Researcher: The target is dephospho-CoA kinase from Verrucomicrobiota.

Target sequence: MPVLGVTGGIATGKSSFTNFLRRELPGEFFDADACAHELLANDAGVQQAILATFGPEACDPTGKPDRPKLRALVFSDERKRHQLEGILHPAIRERWTERATPFSREGGWFVADIPLLFETRAEASFDHLVVVACSPATQRRRLAEKRGLSADLAEKILASQLDLPTKINQAHHVIWNDSTLTCLERQSRLLAGWLRARAG

Starting minibinder: GIEKLSFEESEEIVLENLKAADYPEIKAKVSAKKMAERGYKIQIKQLTPEEIKRLKKEIRKKAKELGMDKKVVEEFLDAIEEIAQ

Predicted structure:
């Protein structure tokens, strides 16, 4: 069974793409952001590492990591952001690796949605790398409209990510999402059909 | 199976990828050839030689109306021809 990695920059429409793809490819879809939330809430090793690295300031009164507090701590501090990523990314990688392993014998697909795929150098883990992309102007517009972010804040967020042209250069497939949702759906169906044809 | 797109649907996807290739920050860092190879190869393989000829003509016409960079447009269209073969 092919293992598909899906990534893209902030506000590129990656979640819409994966929702369309889910309709077309039978299998398991792994969401790295959801996994991060689960690890913070329930994984003792991750929780202990967060407390040791950031102290009680990052935690709720019960000593568990507090997502809003962590977000605030790492927002404008690159060192702290890298420390948090260093705790979460190996744990998330372990989870998708475990989840992907048993799938090959019965058919279907393992699709991992990993926002920081290239930033964490995970590309070797996947048979196909898909980048959902759009123009930087569209990213800025969507950040302002959908997230309520100021222009200054949007620029800081965009600057903290590996830029989309770099991701496009490394991808096997690019899904360009500057147009309509219908155009995105068509591209999703084309890619799914192509993947199915190669698997068979 | 794979649903085949109409010519008009294929043209829309290709034009959007060409517009992306001409975007200033993209064209500074990603070649028009690579945009063609990464972004539309799948739908180009569905088109007949006659449809490829028509596609290039229509895309060139729309790119001119939009004032796109002629060098980017021609590199992109050359890549379409290569992919189709």
């Amino acid at each position: 069974m092919p293992v598909l990695g899906v990534t893209g920059g902030i506000a590129t429409g990656k979640s819409s793409f994966t929702n369309f793809l889910r309709r077309e490819l039978p299998g398991e879809f792994f969401d790295a952001d959801a996994c991060a939330h689960e690890l913070l809430a329930n994984d003792a090793g991750v929780q202990q590492a967060i407390l040791a690295t950031f102290g009680p300031e990052a935690c709720d009164p019960t000593g568990k990591p507090d997502r809003p507090k962590l977000r605030a701590l790492v927002f404008s501090d690159e060192r702290k952001r890298h420390q948090l990523e260093g705790i979460l990314h190996p744990a998330i990688r372990e989870r998708w690796t475990e989840r992907a392993t048993p799938f090959s014998r019965e058919g279907g697909w393992f699709v991992a949605d990993i926002p920081l795929l290239f930033e964490t150098r995970a590309e070797a883990s996947f048979d196909h790398l898909v980048v959902v992309a759009c123009s930087p102007a569209t990213q800025r517009r969507r950040l302002a409209e959908k997230r309520g972010l100021s222009a200054d804040l949007a620029e800081k967020i965009l600057a903290s990510q590996l830029d989309l042209p770099t991701k496009i250069n490394q991808a096997h497939h690019v899904i360009w999402n500057d147009s309509t949702l219908t155009c995105l759906e068509r591209q999703s169906r084309l890619l799914a059909g192509w993947l199915r044809a190669r698997a068979g | 199976g794979i649903e085949k797109l109409s010519f008009e649907e294929s043209e829309e996807i290709v034009l959007e990828n060409l517009k992306a290739a001409d975007y200033p920050e993209i064209k500074a860092k990603v070649s028009a050839k690579k945009m063609a190879e990464r972004g539309y190869k799948i739908q180009i393989k569905q088109l007949t030689p006659e449809e490829i000829k028509r596609l290039k003509k229509e895309i060139r016409k729309k790119a001119k109306e939009l004032g796109m960079d002629k060098k980017v447009v021609e590199e992109f269209l050359d890549a379409i021809e290569e992919i189709a073969q």

Modeller: All structures here are predicted, and every outcome rests on a computed assessment of the interface, with nothing measured.

Researcher: What does L5D do, in the binder's opening loop?

Modeller: It scores about level with the starting design, which stays the current lead. Leucine rests against target R186 and L190, while aspartate makes no lasting contact. Binder E3 also loses its salt bridge to target R189, so both contacts appear dispensable.

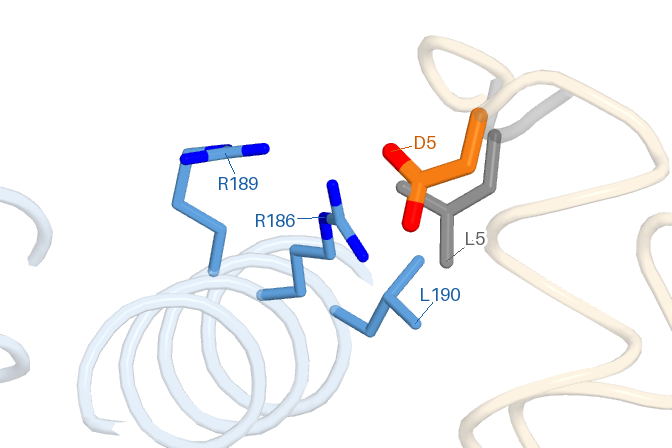
L5D beside R186, R189 and L190, with the old side chain gray, the new one orange and target residues blue. Throughout, dashed lines are the polar contacts of just the one model drawn; the text goes by what most predictions agree on, which may be fewer bonds.

Researcher: And E25A, in helix 2?

Modeller: Predicted affinity is essentially unchanged. Glutamate only grazes target P136 and P165, and alanine still brushes P165, so there seems little to lose.

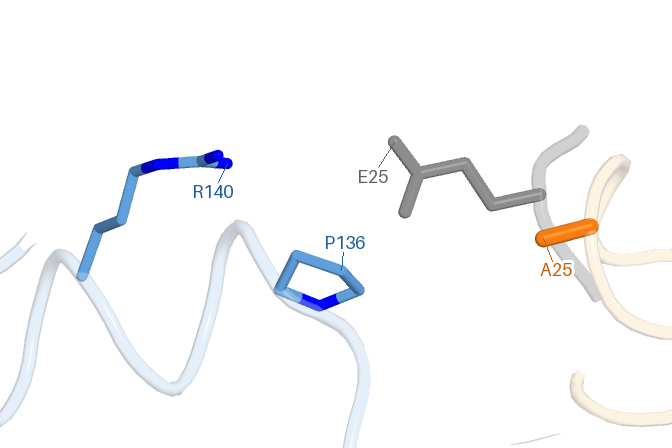
E25A with target P136 and R140.

Researcher: What about E12S+I13A in helix 1, together with M35E in helix 3?

Modeller: The variant scores far below the current lead and has no reliable docking position. The swaps remove E12's salt bridge partner for target R186, shrink the side chain against target Q187, and put a charge where methionine meets target I168. Lost nonpolar packing is a plausible cause, but no single swap can be blamed.

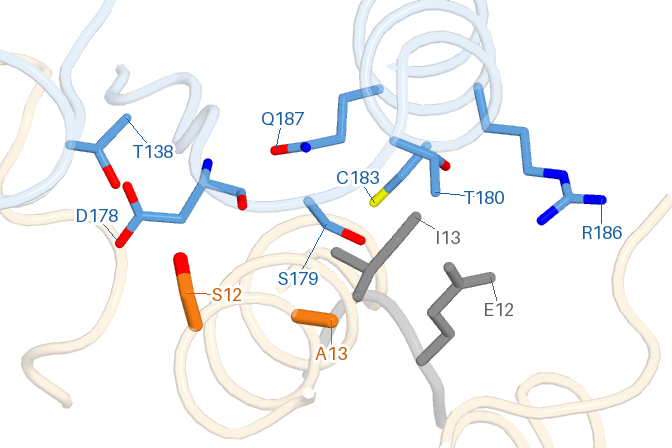
I13A and E12S, overlaid on the earlier pose, near target C183, R186 and Q187.

Researcher: How does E16D+N17Y in helix 1, plus E37M in helix 3, fare?

Modeller: It is predicted to bind better and becomes the current lead. N17 only skims target W176, whereas tyrosine lies against target V174, W176 and Q187, hydrogen bonding to Q187 and to the backbone of V174 and W176. D16 has less contact with target S179 than glutamate, and position 37 has no steady contact either way. The ring filling space along the target's strand is the likeliest explanation, though it is not tested alone.

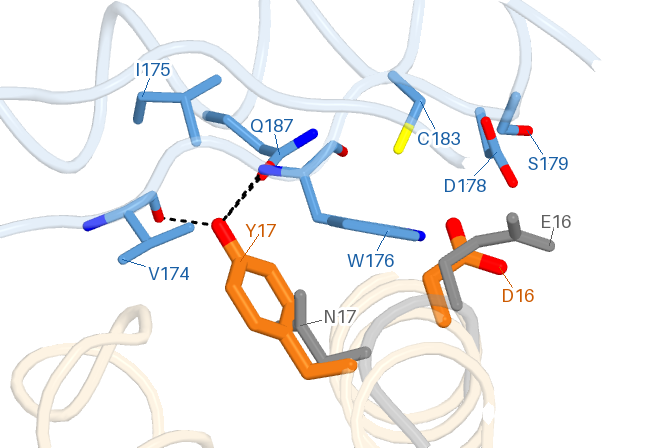
N17Y and E16D with target V174, W176, S179 and Q187.

Researcher: What happens with I13R+Y23M+K34R?

Modeller: Predicted affinity is far lower, and the binder's placement becomes uncertain. In the current lead, I13 lightly touches the target helix around R186, loop residue Y23 leans on target S135 and P136, and K34 in helix 3 hydrogen bonds to target N169. A bulky positive charge near R186 could be unwelcome, but losing the Y23 ring might also matter.

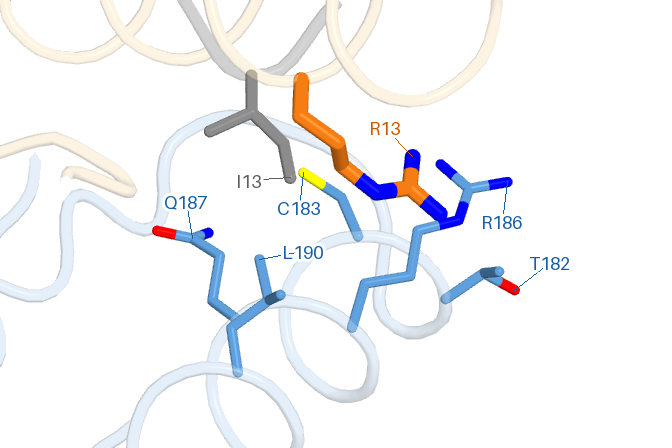
I13R, overlaid on the earlier pose, near target C183, R186, Q187 and L190.

Researcher: And A20L in helix 1, with R38Y+Y40T in helix 3?

Modeller: The modelled interface deteriorates. R38 hydrogen bonds to the backbone of target A171 and pairs backbone to backbone with target V174; tyrosine does neither and sits against target H172. Leucine keeps alanine's contact with target W176, and position 40 has no steady partner before or after. Binder I26 also leaves W176, and K34 loses its bond to N169. Disturbed backbone pairing may contribute, though the swaps are not separated.

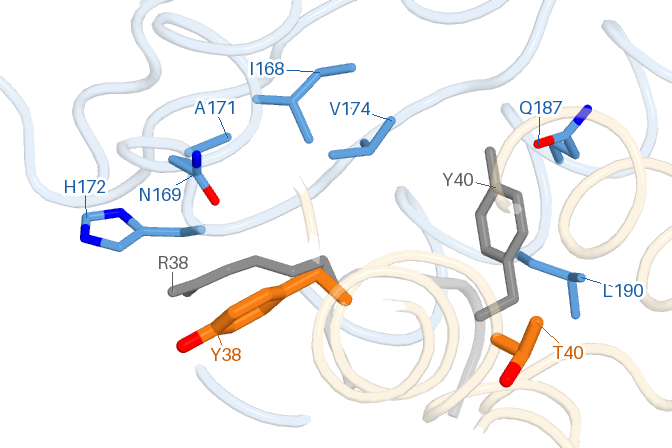
R38Y and Y40T with target A171, H172, V174 and L190.

Researcher: What does K34Q do by itself?

Modeller: The variant scores on a par with the current lead. Glutamine gives up the hydrogen bond and hardly reaches target N169, while binder R38 settles against target I168 and N169, perhaps compensating.

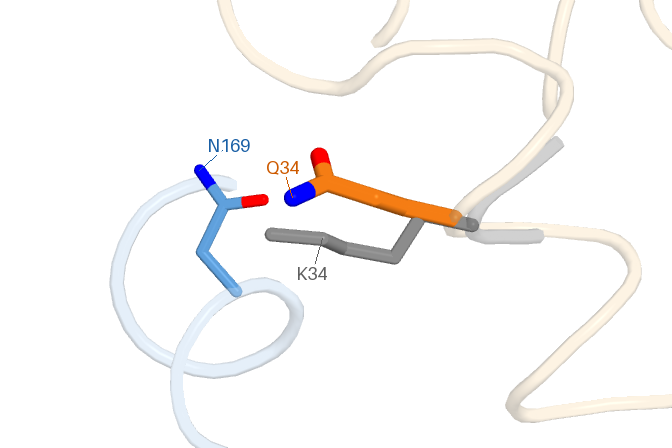
K34Q beside target N169.

Researcher: And I2L, in the opening loop?

Modeller: Predicted affinity holds steady. The contact shifts from target A197 to G193, and binder I26 slips off target P165. Either nonpolar side chain seems to suit the end of this target helix.

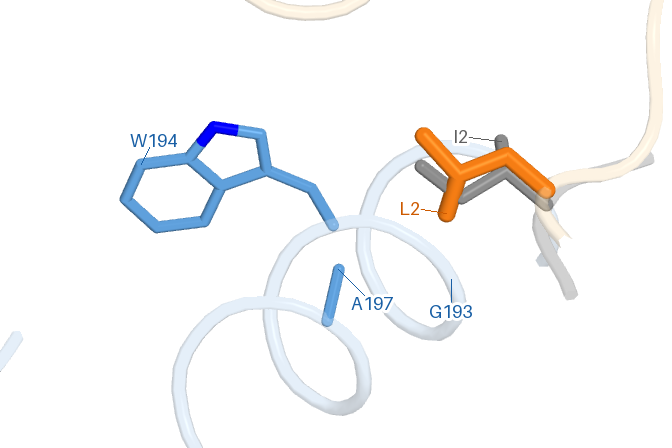
I2L with target G193, W194 and A197.

Researcher: What about Y40I, in helix 3?

Modeller: The modelled interface improves, and this variant takes over as the current lead. Neither side chain touches the target consistently, so the contacts do not explain the gain. An effect on the binder's own packing is possible.

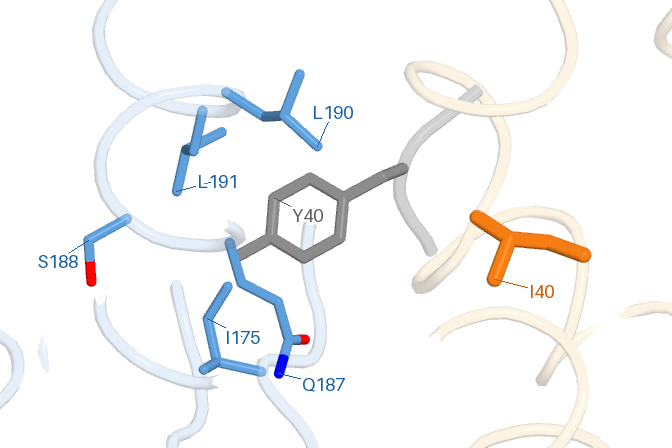
Y40I with target I175, Q187, L190 and L191.

Researcher: How does R38M compare?

Modeller: It is predicted to bind about equally well. Methionine loses the hydrogen bond to target A171, but lies along target H172, H173 and V174 and keeps the backbone pairing with V174. Binder K34 moves its hydrogen bond to the backbone of target N169. A long, flexible side chain appears sufficient here, even without a charge.

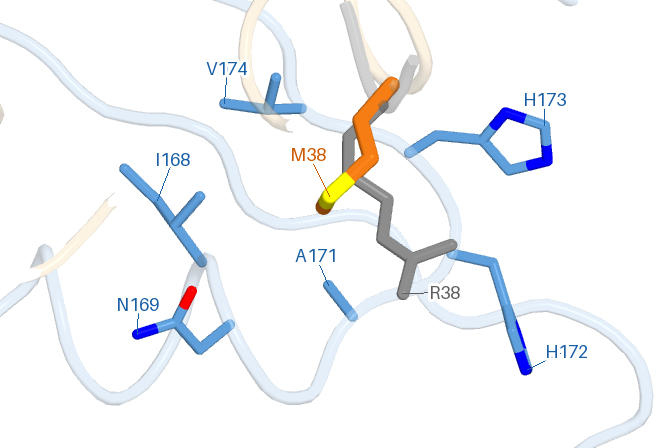
R38M with target A171, H172, H173 and V174.

Researcher: And Y17R+K29I+I42V, spread across the helices?

Modeller: This variant scores far below the current lead. Arginine keeps hydrogen bonds to target V174 and Q187 but loses the ring's contact with I175 and W176. I29 cannot form lysine's salt bridge to target D163, and the shorter V42 no longer reaches target L191. Binder M35 also leaves target I168. Thinner nonpolar packing and the missing charge pair could both be responsible.

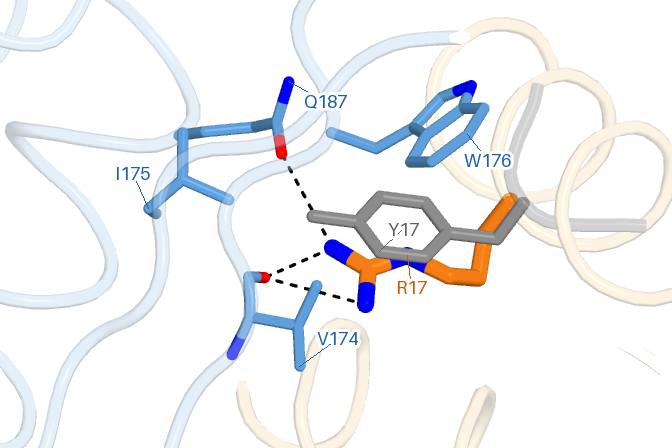
Y17R with target V174, I175, W176 and Q187.

Researcher: What about E12L+Y17F+K34Q?

Modeller: Predicted affinity stays much the same. Phenylalanine still covers target V174, I175 and W176, without tyrosine's hydrogen bonds. L12 gives up the salt bridge to target R186, and Q34 scarcely meets target N169, although binder D16 gains a hydrogen bond to target S179. This suggests the ring at 17 matters more than its hydroxyl.

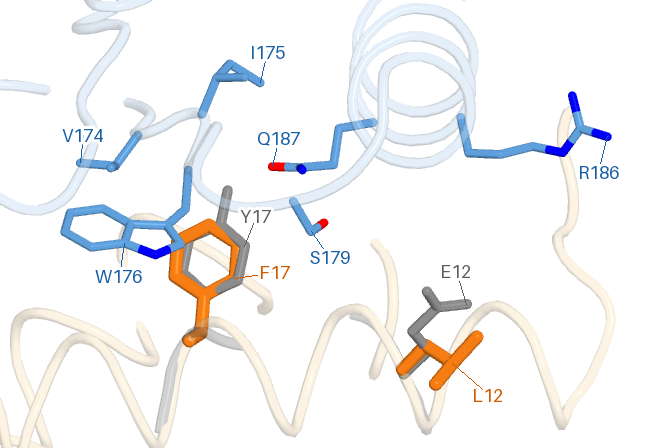
Y17F and E12L with target V174, I175, W176 and R186.

Researcher: And D16T+Y17F+I42L?

Modeller: The modelled interface neither improves nor deteriorates. Phenylalanine again preserves the ring contacts, and threonine, like aspartate, touches the target only lightly. L42 retains the nonpolar patch of target L190, L191 and W194 and adds H173, so a similarly sized side chain seems to fit. Binder E12 also gains contacts with target S179 and C183.

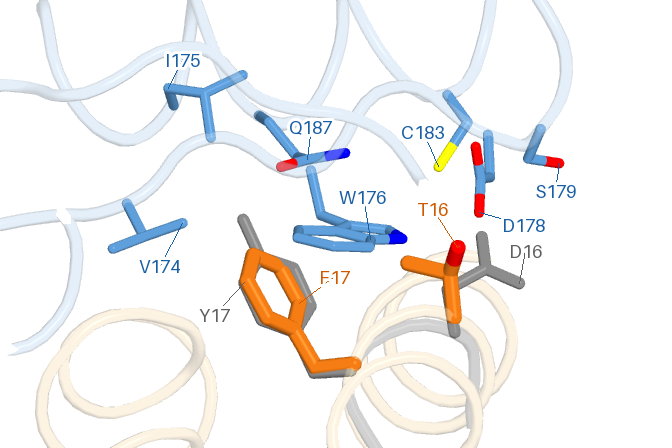
Y17F and D16T with target V174, W176, S179 and Q187.

Researcher: How does L5W+V30F+K34Q do?

Modeller: It is predicted to bind worse. W5 trades target L190 for Q187, and F30, in the loop after helix 2, trades target P165 for N169. Q34 keeps a hydrogen bond to N169. Binder E9, Y17 and Y23 lose some packing, though E3 gains a salt bridge to target R186. Since K34Q alone is neutral, the large rings are the likelier cause, perhaps by nudging the binder out of place.

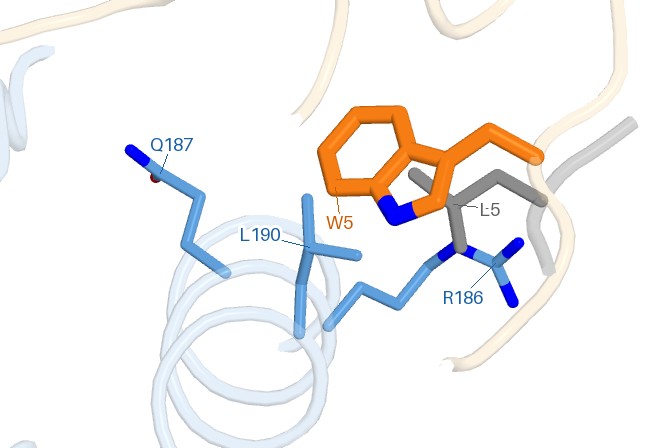
L5W with target R186, Q187 and L190.

Researcher: What about E3P+E12R+K34R?

Modeller: The variant scores about even with the current lead. The salt bridges from E3 to target R189 and from E12 to target R186 disappear. Proline instead rests on R189 and L190, R12 hydrogen bonds to target S179, and R34 keeps lysine's contacts with target N169. These charge pairs look replaceable.

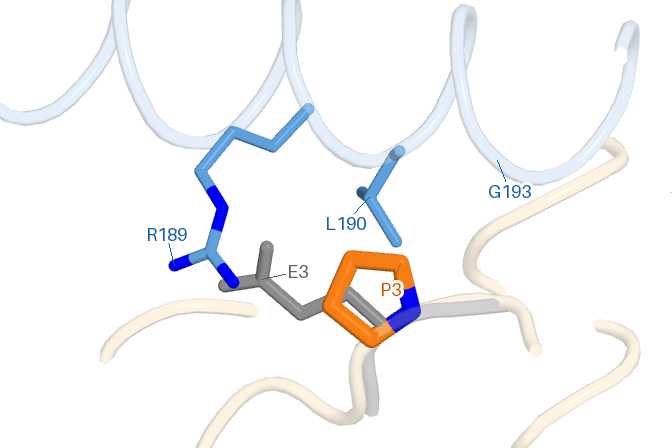
E3P with target R189, L190 and G193.

Researcher: And E3R alone?

Modeller: Predicted affinity barely moves. The salt bridge gives way to a positive charge near target R189. Water may screen the repulsion, or the loop may be flexible enough to accommodate it.

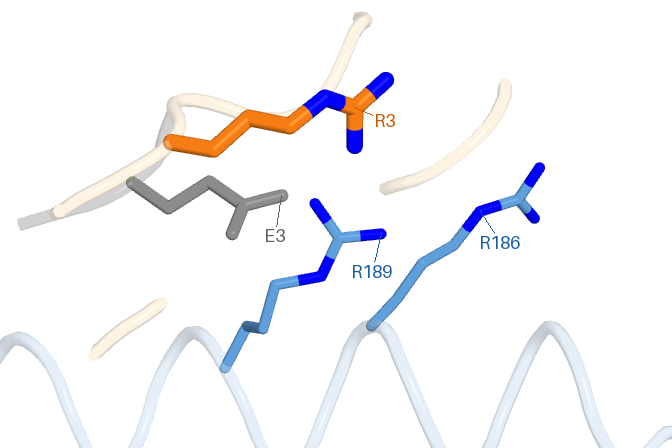
E3R with target R186 and R189.

Researcher: What does I2Y do?

Modeller: It also scores level with the current lead. Isoleucine touches target G193 and W194, and tyrosine keeps only G193. The position seems tolerant, with no benefit from extra bulk.

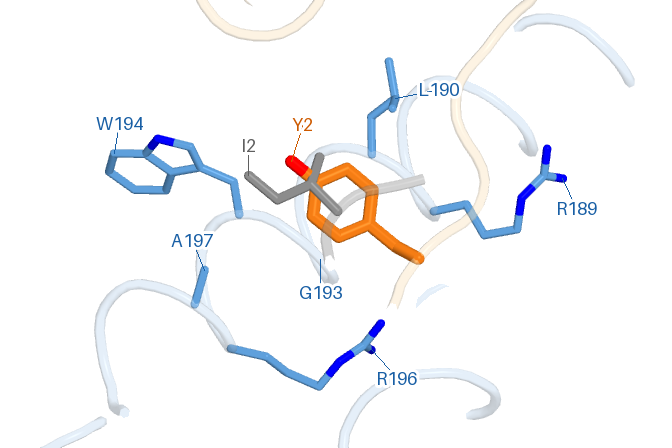
I2Y with target G193, W194 and A197.

Researcher: And Y17D+I26L+G39L?

Modeller: The modelled interface deteriorates sharply. Aspartate loses tyrosine's packing and hydrogen bonds and only grazes target W176. L26, in helix 2, keeps target P165 and W176 and adds I168. L39, in helix 3, reaches target Q187 and L191, where glycine only skims V174, and binder R38 leaves target H172. Losing the ring is a likely cause, though crowding from L39 cannot be excluded.

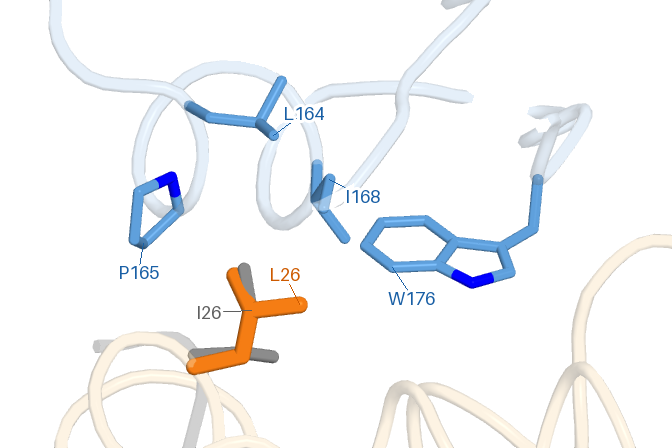
I26L with target P165, I168 and W176.

Researcher: Which design comes out best overall?

Modeller: The one carrying E16D+N17Y+E37M+Y40I. It is predicted to bind far better than the starting design, with a confidently modelled interface.

Final sequence: GIEKLSFEESEEIVLDYLKAADYPEIKAKVSAKKMAMRGIKIQIKQLTPEEIKRLKKEIRKKAKELGMDKKVVEEFLDAIEEIAQ

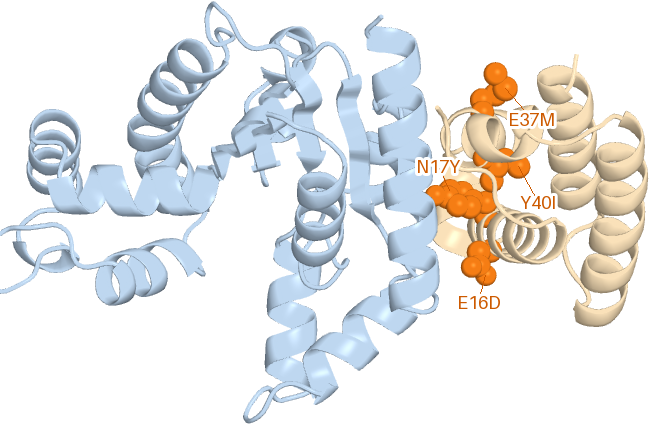
The final complex, with the target pale blue, the binder pale orange and side chains that differ from the start as orange spheres.

Researcher: So what does this target want from a binder?

Modeller: The predictions favor an aromatic ring, tyrosine or phenylalanine, at binder position 17 against target V174, I175 and W176. They favor a long, flexible arginine or methionine at 38, with its backbone paired to target V174, and isoleucine or leucine at 42 against target L190, L191 and W194. Isoleucine at 40 is preferred to tyrosine, for reasons the contacts leave open.

Around that core, the best design keeps nonpolar I26, V30 and M35 over target P165 and I168, I13 against the target helix at Q187, Y23 on target P136, and K29 paired with target D163. Their individual contributions are not isolated. Binder positions 2, 3, 12, 25 and 34 tolerate change, and the salt bridges from E3 and E12 appear optional.

The predictions disfavor variants with a charge at 17, alanine or arginine at 13, tyrosine at 38, or large rings at both 5 and 30, although each of those changes comes with other swaps.